Q: The target is a HesA/MoeB/ThiF family protein from Nitrospirota: MMLQGFTMEHQQKLKASTALIAGVGGLGGTAALYLAMAGIGKMVFIHSGDLTLSNMNRQILMKHGWIGKSRVIQAKKTITEINPDVDVEIIDERFTEQNVGRFLDGTDIVLSARPNFHERRLLNRACVDNKVPMVEAAMNGMEGYLFNIVPGMTPCLNCVFPDDNPEWEELGFAVLGAVSGTLGCMMSIEAIKLLTGYGKPLRSEMLVFNTMNMDFRKLKTLKDAQCKVCGR

The starting binder is a nanobody, numbered sequentially: QVQLVETGGGLVQPGGSLRLSCTASGFTLGNFRTTWYRQAPGKQRELVAVIRPVRNTTNYTDSVRGRFTISRDNTKNMVYLQMNSLKPEDTAVYYCNVATINSWGQGTQVTVSS

This is the structural model for those sequences.
Amino acid sequence: MMLQGFTMEHQQKLKASTALIAGVGGLGGTAALYLAMAGIGKMVFIHSGDLTLSNMNRQILMKHGWIGKSRVIQAKKTITEINPDVDVEIIDERFTEQNVGRFLDGTDIVLSARPNFHERRLLNRACVDNKVPMVEAAMNGMEGYLFNIVPGMTPCLNCVFPDDNPEWEELGFAVLGAVSGTLGCMMSIEAIKLLTGYGKPLRSEMLVFNTMNMDFRKLKTLKDAQCKVCGR
Amino acid sequence: QVQLVETGGGLVQPGGSLRLSCTASGFTLGNFRTTWYRQAPGKQRELVAVIRPVRNTTNYTDSVRGRFTISRDNTKNMVYLQMNSLKPEDTAVYYCNVATINSWGQGTQVTVSS
């Protein structure tokens, strides 16, 4: 299908937008690539640490010559080579309760791509408190999920996955890079829809999928009026 | 039912000022990034100004920077566009928009003419 209905107004909105990419790994790196190709105005990459050999199976922005060097610096270089008009800011830090709120200044959307729920819950709280939409996606093996958190409209991460389940299973690192790439592409699509108004983003719906058998389903999500994060 | 309504348009002389208002019903406008657009006769709709919920950060197209100010009043559930030093080139229908819920107002006409 041709991209009918995507107007100059949509393009202008995207150019005026800033996305915070929380993790430039398999999910966030793929999403960042396609946001850059679509002409987003600015991205902020937050990812701590240096590139390792084990990252190379899924982290599409990384190049072999940078093993042992900063991931966010390499990611910025790759994106700038693809689209020099995108403003890329890098932050080589881990999320903490103390820093997450200030990273949202000037941010229109967050792409949640950290490998653990602790950081995802910090992002969720900060996004809800600051009224910043968040695209939440995660995978384990051949399975994954995707939904949007639009503060004031949709359930938040804590509504969908209550924090009273301590050490809710870690999201795995043993991944097929194509699955993380698929999910990263879908994250970029949801971000574009939310930023521009093109199409219908997921609202109070979660896409769940299993690529082993290509089963994709949408489930309704329910807001908890007493939620410790997005409740009053 | 969500709705946006623009008001405050009118006829004004070059160099004059107008204040446009965008009122929301059915949702809290302060929770969303709000954008003003304008459309001159025979031209495409163009982005004018943006205001974000996070710390009310703003952005403007170059042709209005320094002359127009977008602001919000959450107690009244409103977003404003203060337009100063108006020029004939500012003549257009002005629309407010919230992209995350795909909501547009009906527009308000601004005419800058002697």
């Amino acid at each position: 299908m041709m991209l009918q209905g995507f107007t100059m107004e949509h393009q202008q909105k995207l150019k005026a937008s800033t996305a915070l990419i929380a993790g430039v790994g398999g999910l966030g790196g793929t999403a960042a690539l396609y946001l850059a190709m679509a002409g987003i105005g600015k991205m902020v990459f937050i990812h701590s640490g240096d590139l390792t050999l084990s990252n190379m199976n899924r982290q599409i922005l990384m190049k072999h010559g940078w093993i042992g060097k900063s991931r966010v610096i390499q990611a910025k270089k790759t994106i700038t080579e693809i689209n020099p008009d995108v403003d890329v800011e890098i932050i080589d830090e881990r999320f903490t309760e103390q820093n997450v709120g200030r990273f949202l200044d000037g941010t229109d959307i967050v792409l949640s791509a950290r490998p653990n729920f602790h950081e995802r819950r910090l992002l969720n709280r900060a996004c809800v408190d600051n009224k910043v939409p968040m695209v939440e996606a995660a995978m384990n093996g051949m399975e994954g999920y995707l939904f949007n958190i639009v503060p004031g409209m949709t359930p938040c991460l804590n509504c969908v996955f209550p924090d009273d389940n301590p050490e809710w299973e870690e999201l795995g690192f043993a991944v097929l890079g194509a699955v993380s790439g698929t999910l990263g592409c879908m994250m970029s699509i949801e971000a574009i829809k939310l930023l521009t108004g093109y199409g219908k983003p997921l609202r109070s719906e979660m896409l769940v999928f299993n690529t082993m058998n290509m089963d994709f389903r949408k489930l309704k999500t329910l807001k908890d009026a007493q939620c410790k994060v997005c409740g009053r | 039912q969500v709705q946006l309504v623009e008001t405050g348009g009118g006829l004004v002389q070059p160099g004059g000022s107008l204040r446009l208002s965008c009122t929301a019903s059915g949702f809290t406008l302060g929770n969303f990034r709000t954008t003003w657009y304008r459309q001159a006769p025979g031209k495409q709709r163009e982005l004018v100004a943006v205001i974000r919920p996070v710390r009310n950060t703003t952005n403007y197209t170059d042709s209005v920077r320094g002359r127009f100010t977008i602001s919000r009043d959450n107690t009244k559930n409103m977003v404003y566009l203060q337009m100063n030093s108006l020029k004939p080139e500012d003549t257009a229908v002005y629309y407010c928009n919230v992209a995350t819920i795909n909501s547009w107002g009906q527009g308000t006409q601004v005419t800058v003419s002697s």

A: Every structure and outcome here is computed, and none is measured in an assay.

Q: Judge the variant with lysine in place of the binder's Arg55 and methionine in place of its Ala99: does predicted binding drop?

A: Yes, sharply. In CDR2, Arg55 forms a salt bridge with the target's Asp105 and a hydrogen bond to the Gly101 backbone, while Ala99 in CDR3 rests against target Thr196. The variant has no reliable placement. Shorter reach or added bulk could be responsible, so the starting design remains the template.

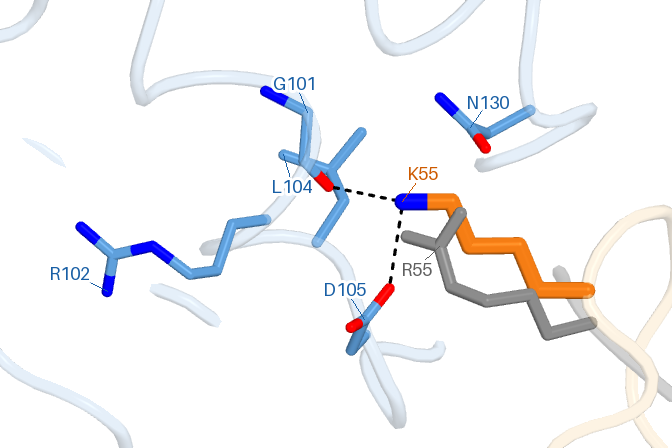
Lysine (orange) in place of Arg55 (gray), with target residues in blue, including Gly101 and Asp105. Here and below, any dashes link polar atoms that lie close in one sampled model; only those that persist from model to model count as bonds in the text.

Q: Would phenylalanine in place of Asn59 strengthen the grip?

A: Yes, it strengthens predicted binding. Asn59 in CDR2 has no lasting contact, whereas the ring meets Ala16 on a target helix, probably covering a small nonpolar patch. The binder's Thr57 also gains contact with target Gly106. This becomes the template.

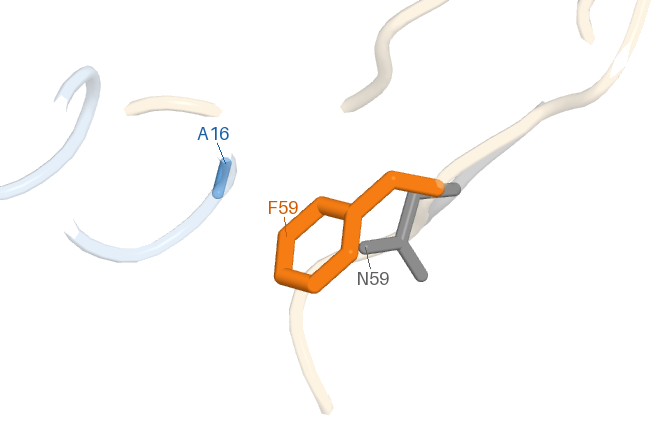
Phenylalanine in place of Asn59, with target Ala16.

Q: Say we put aspartate in place of Asn31. Gain, loss, or no real change?

A: No real change is predicted. This CDR1 position still lies against target Lys131 and adds a salt bridge to it. The binder's Val54 trades target Leu104 and Val132 for Lys131, which may offset the benefit. The template keeps Asn31.

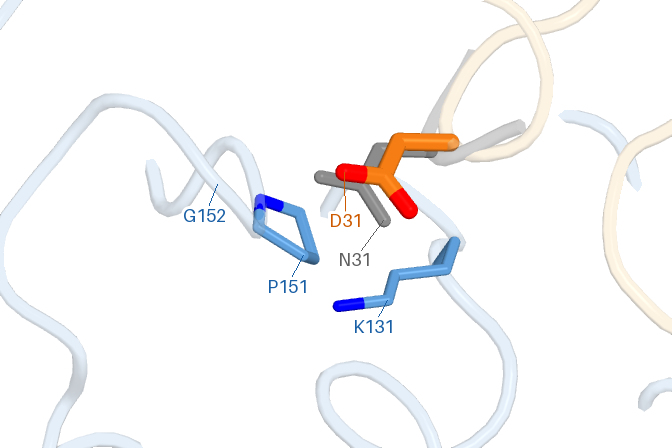
Aspartate in place of Asn31, with target Lys131.

Q: Does phenylalanine in place of Arg33 strengthen the hold?

A: No, predicted binding gets far weaker. Arg33 in CDR1 pairs with the target's Asp108 and hydrogen-bonds to Ser17 and the Leu195 backbone, though it sits near the like-charged Lys13. With phenylalanine, the complex is too uncertain to read. A rigid ring may fit this polar spot poorly, and it is dropped.

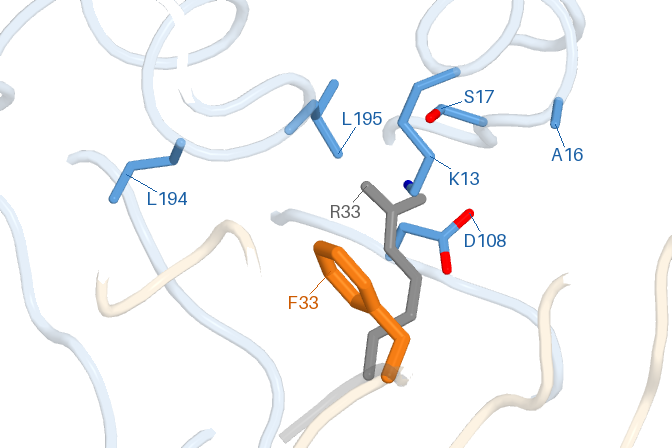
Phenylalanine in place of Arg33, with target Lys13, Ser17, Asp108 and Leu195.

Q: Judge serine in place of Thr35: does binding drop?

A: No, it climbs in the prediction. This CDR1 position keeps its hydrogen bond to target Lys13 but no longer presses against it. The binder's Thr100 reaches target Leu194, while its Leu47 leaves Ala16. Losing a methyl group may let the surfaces settle differently. Ser35 joins the template.

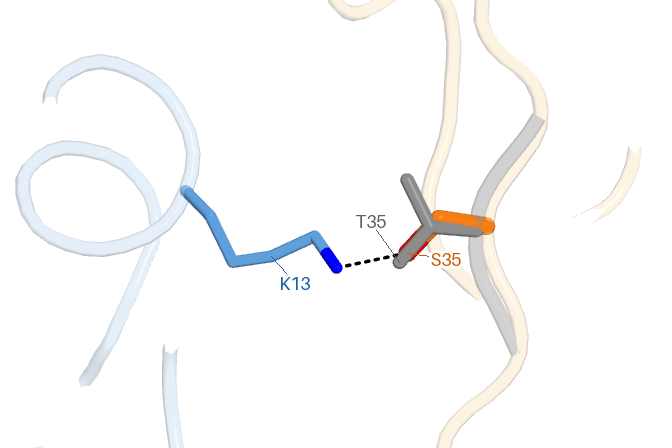
Serine in place of Thr35, with target Lys13.

Q: Would serine in place of Thr57 tighten the grip?

A: No, predicted binding stays roughly where it was. Either side chain at this CDR2 position only grazes target Gly106, so the methyl group seems to matter little. Thr57 stays.

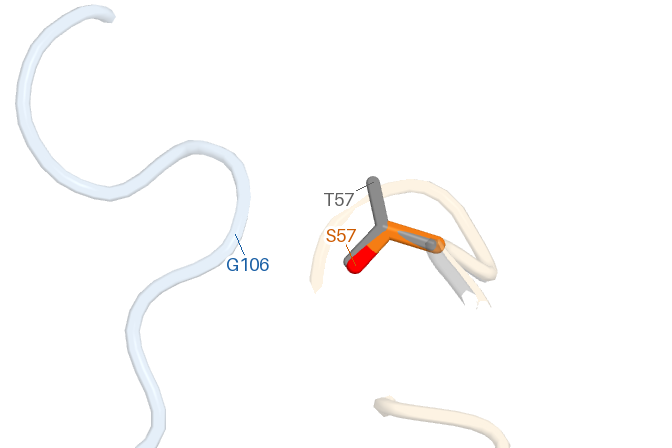
Serine in place of Thr57, with target Gly106.

Q: Say we engineer leucine in place of Asn31. Gain, loss, or no real change?

A: A predicted loss. Leucine still touches target Lys131, but the binder loses Arg55's salt bridge to Asp105 and Thr100's contact with Leu194. A greasy side chain probably suits the charged lysine less well. The template is unchanged.

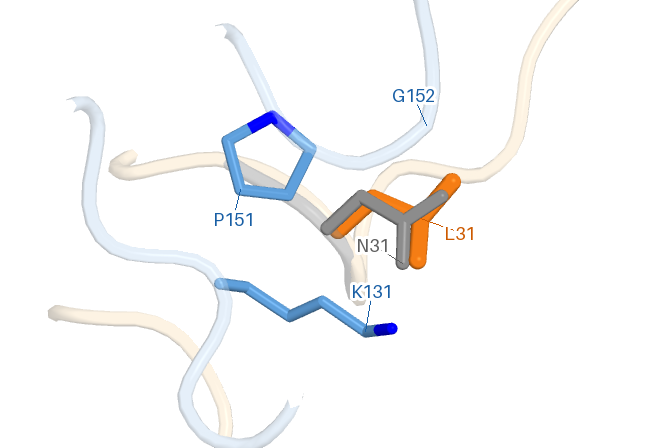
Leucine in place of Asn31, with target Lys131.

Q: Do glutamine in place of Gly30 and serine in place of Thr57 strengthen the hold?

A: No, modelled binding gets weaker. Both positions still only brush the target, at Lys131 and Gly106 respectively, and the binder's Tyr37 stops leaning on target Lys13. Ser57 alone is neutral, which points to Gln30, perhaps because CDR1 needs glycine's flexibility. Neither is kept.

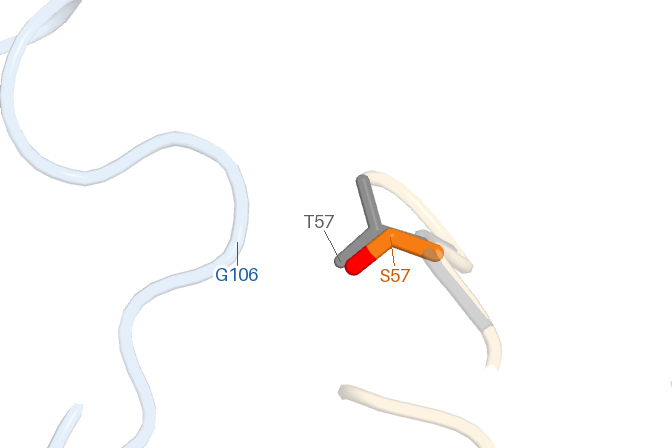
Serine in place of Thr57, with target Gly106.

Q: Judge proline in place of Arg52 with valine in place of Thr57: does binding drop?

A: Yes, the predicted drop is large. Arg52 in CDR2 lies along target Gly106 and forms a salt bridge with Asp108, and the variant finds no dependable position. Proline removes that charge and may distort the loop, though valine's share is unknown. Both are discarded.

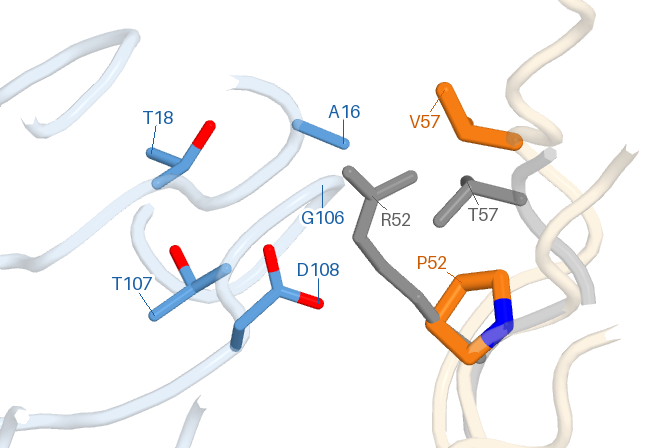
Proline in place of Arg52 and valine in place of Thr57, laid onto the earlier design's pose, with target Gly106 and Asp108.

Q: Would tyrosine in place of Phe32 improve the grip?

A: No, computed binding is about level. Either ring in CDR1 rests on target Met153, so the hydroxyl seems tolerated. The Arg55 salt bridge and Thr100's contact with Leu194 disappear here too, so those losses alone probably don't explain the leucine result at 31. Phe32 stays.

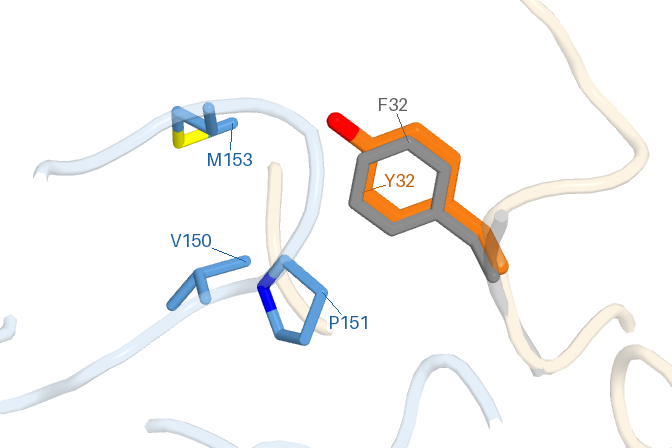
Tyrosine in place of Phe32, with target Met153.

Q: Say we combine tyrosine in place of Phe32 with histidine in place of Arg33. Gain, loss, or no real change?

A: A large predicted loss. No trustworthy complex emerges to compare with the old Met153 and Asp108 contacts. Tyr32 alone is tolerated, so suspicion falls on histidine, another ring at 33. The template stands.

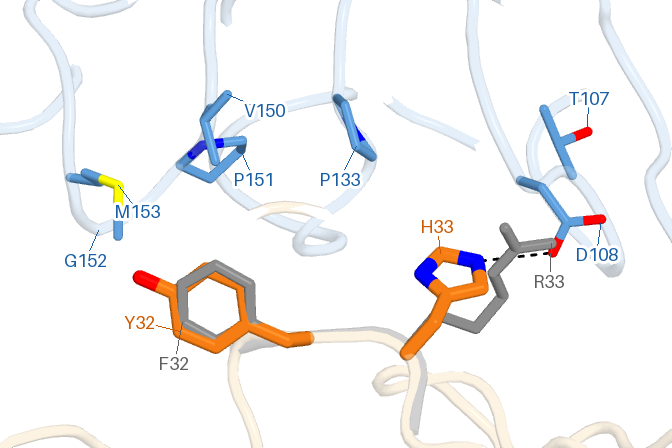
Histidine in place of Arg33 and tyrosine in place of Phe32, with target Asp108 and Met153.

Q: Does leucine in place of Phe32 strengthen the hold?

A: No, predicted binding gets much weaker. Leucine still meets target Met153, but the binder's Thr100 loses Leu194 and its Trp104 loses Glu9. These changes hardly account for so large a fall, though an aromatic ring may suit methionine's sulfur or brace CDR1. Phe32 is retained.

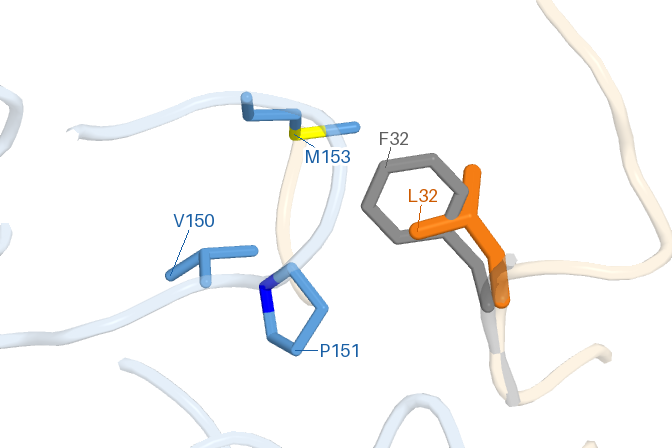
Leucine in place of Phe32, with target Met153.

Q: Judge aspartate in place of Asn31 with alanine in place of Arg33: does binding drop?

A: No, it is predicted to climb greatly. Asp31 forms a salt bridge with target Lys131, while Ala33 gives up all the arginine's contacts. Around target Lys13, the binder's Val50 gains contact as Ser35 and Tyr37 let go. Alanine plausibly removes repulsion from Lys13 without a ring's bulk. Asp31 alone is neutral on an earlier template, but Ala33 is never tested alone, so the credit belongs to the pair. Both enter the template.

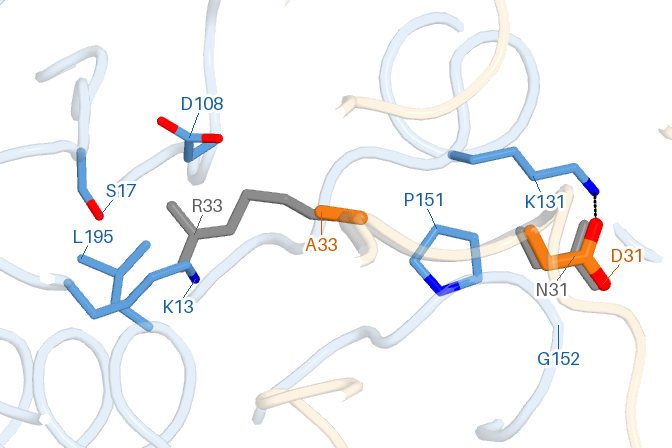
Alanine in place of Arg33 and aspartate in place of Asn31, with target Lys13, Asp108 and Lys131.

Q: Would isoleucine in place of Asp31 strengthen the grip?

A: No, it weakens the modelled grip. Isoleucine touches the target's Lys131 and Gly152 but cannot make the salt bridge, and the binder's Leu47 loses target Lys13. As with leucine, a nonpolar side chain seems unwelcome here. Asp31 stays.

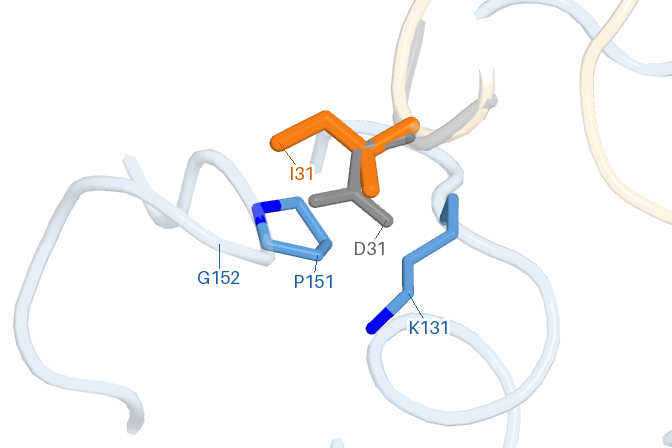
Isoleucine in place of Asp31, with target Lys131 and Gly152.

Q: Say we use tyrosine in place of Phe32 and threonine in place of Val50. Gain, loss, or no real change?

A: A steep predicted loss. Tyr32 keeps the contact with target Met153, but Thr50 in CDR2 only skims Lys13, where valine sits snugly. Given tyrosine's earlier neutrality, the likelier cause is a polar group beside that lysine's hydrocarbon stem, though the substitutions are not separated on this template. Neither is adopted.

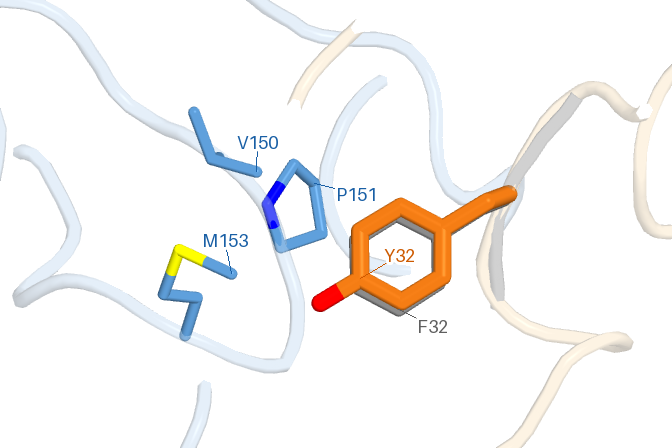
Tyrosine in place of Phe32, with target Met153.

Q: Which design is best overall?

A: The one carrying Asp31, Ala33, Ser35 and Phe59, which has a confidently modelled interface and is predicted to bind far better than the start: QVQLVETGGGLVQPGGSLRLSCTASGFTLGDFATSWYRQAPGKQRELVAVIRPVRNTTFYTDSVRGRFTISRDNTKNMVYLQMNSLKPEDTAVYYCNVATINSWGQGTQVTVSS

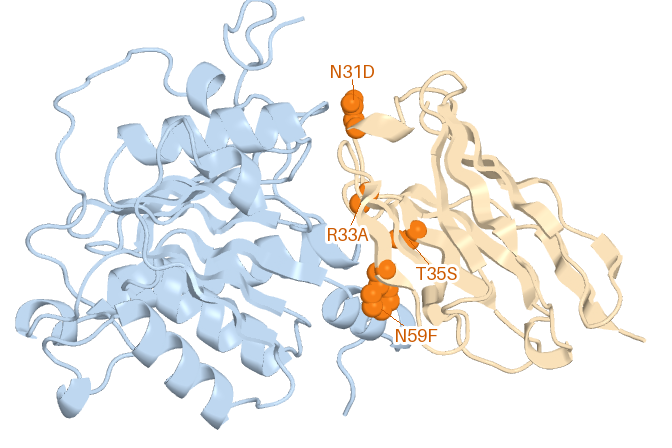
The final complex, target pale blue and binder pale orange, with side chains that differ from the start as orange spheres.

Q: What does this target want from a binder?

A: Along the target helix bearing Glu9, Lys13 and Ala16, the predictions favor nonpolar cover from the binder's Val50 and Phe59, with small residues at 33 and 35. Framework residues Tyr37, Gln44, Arg45, Leu47 and Trp104 also contact this helix, though no trial varies them.

At the target's loops, they favor aspartate at 31 facing Lys131, an aromatic ring at 32 against Met153, and keeping Arg52 and Arg55 near Asp108 and Asp105, although those arginines are only changed in paired substitutions. CDR3 adds contacts with the target's Leu194, Thr196 and Arg203.

The predictions disfavor rings at 33, greasy side chains at 31 and leucine at 32, and less certainly glutamine at 30 and threonine at 50. A richly connected residue such as Arg33 can still be worth replacing when it sits beside a like charge.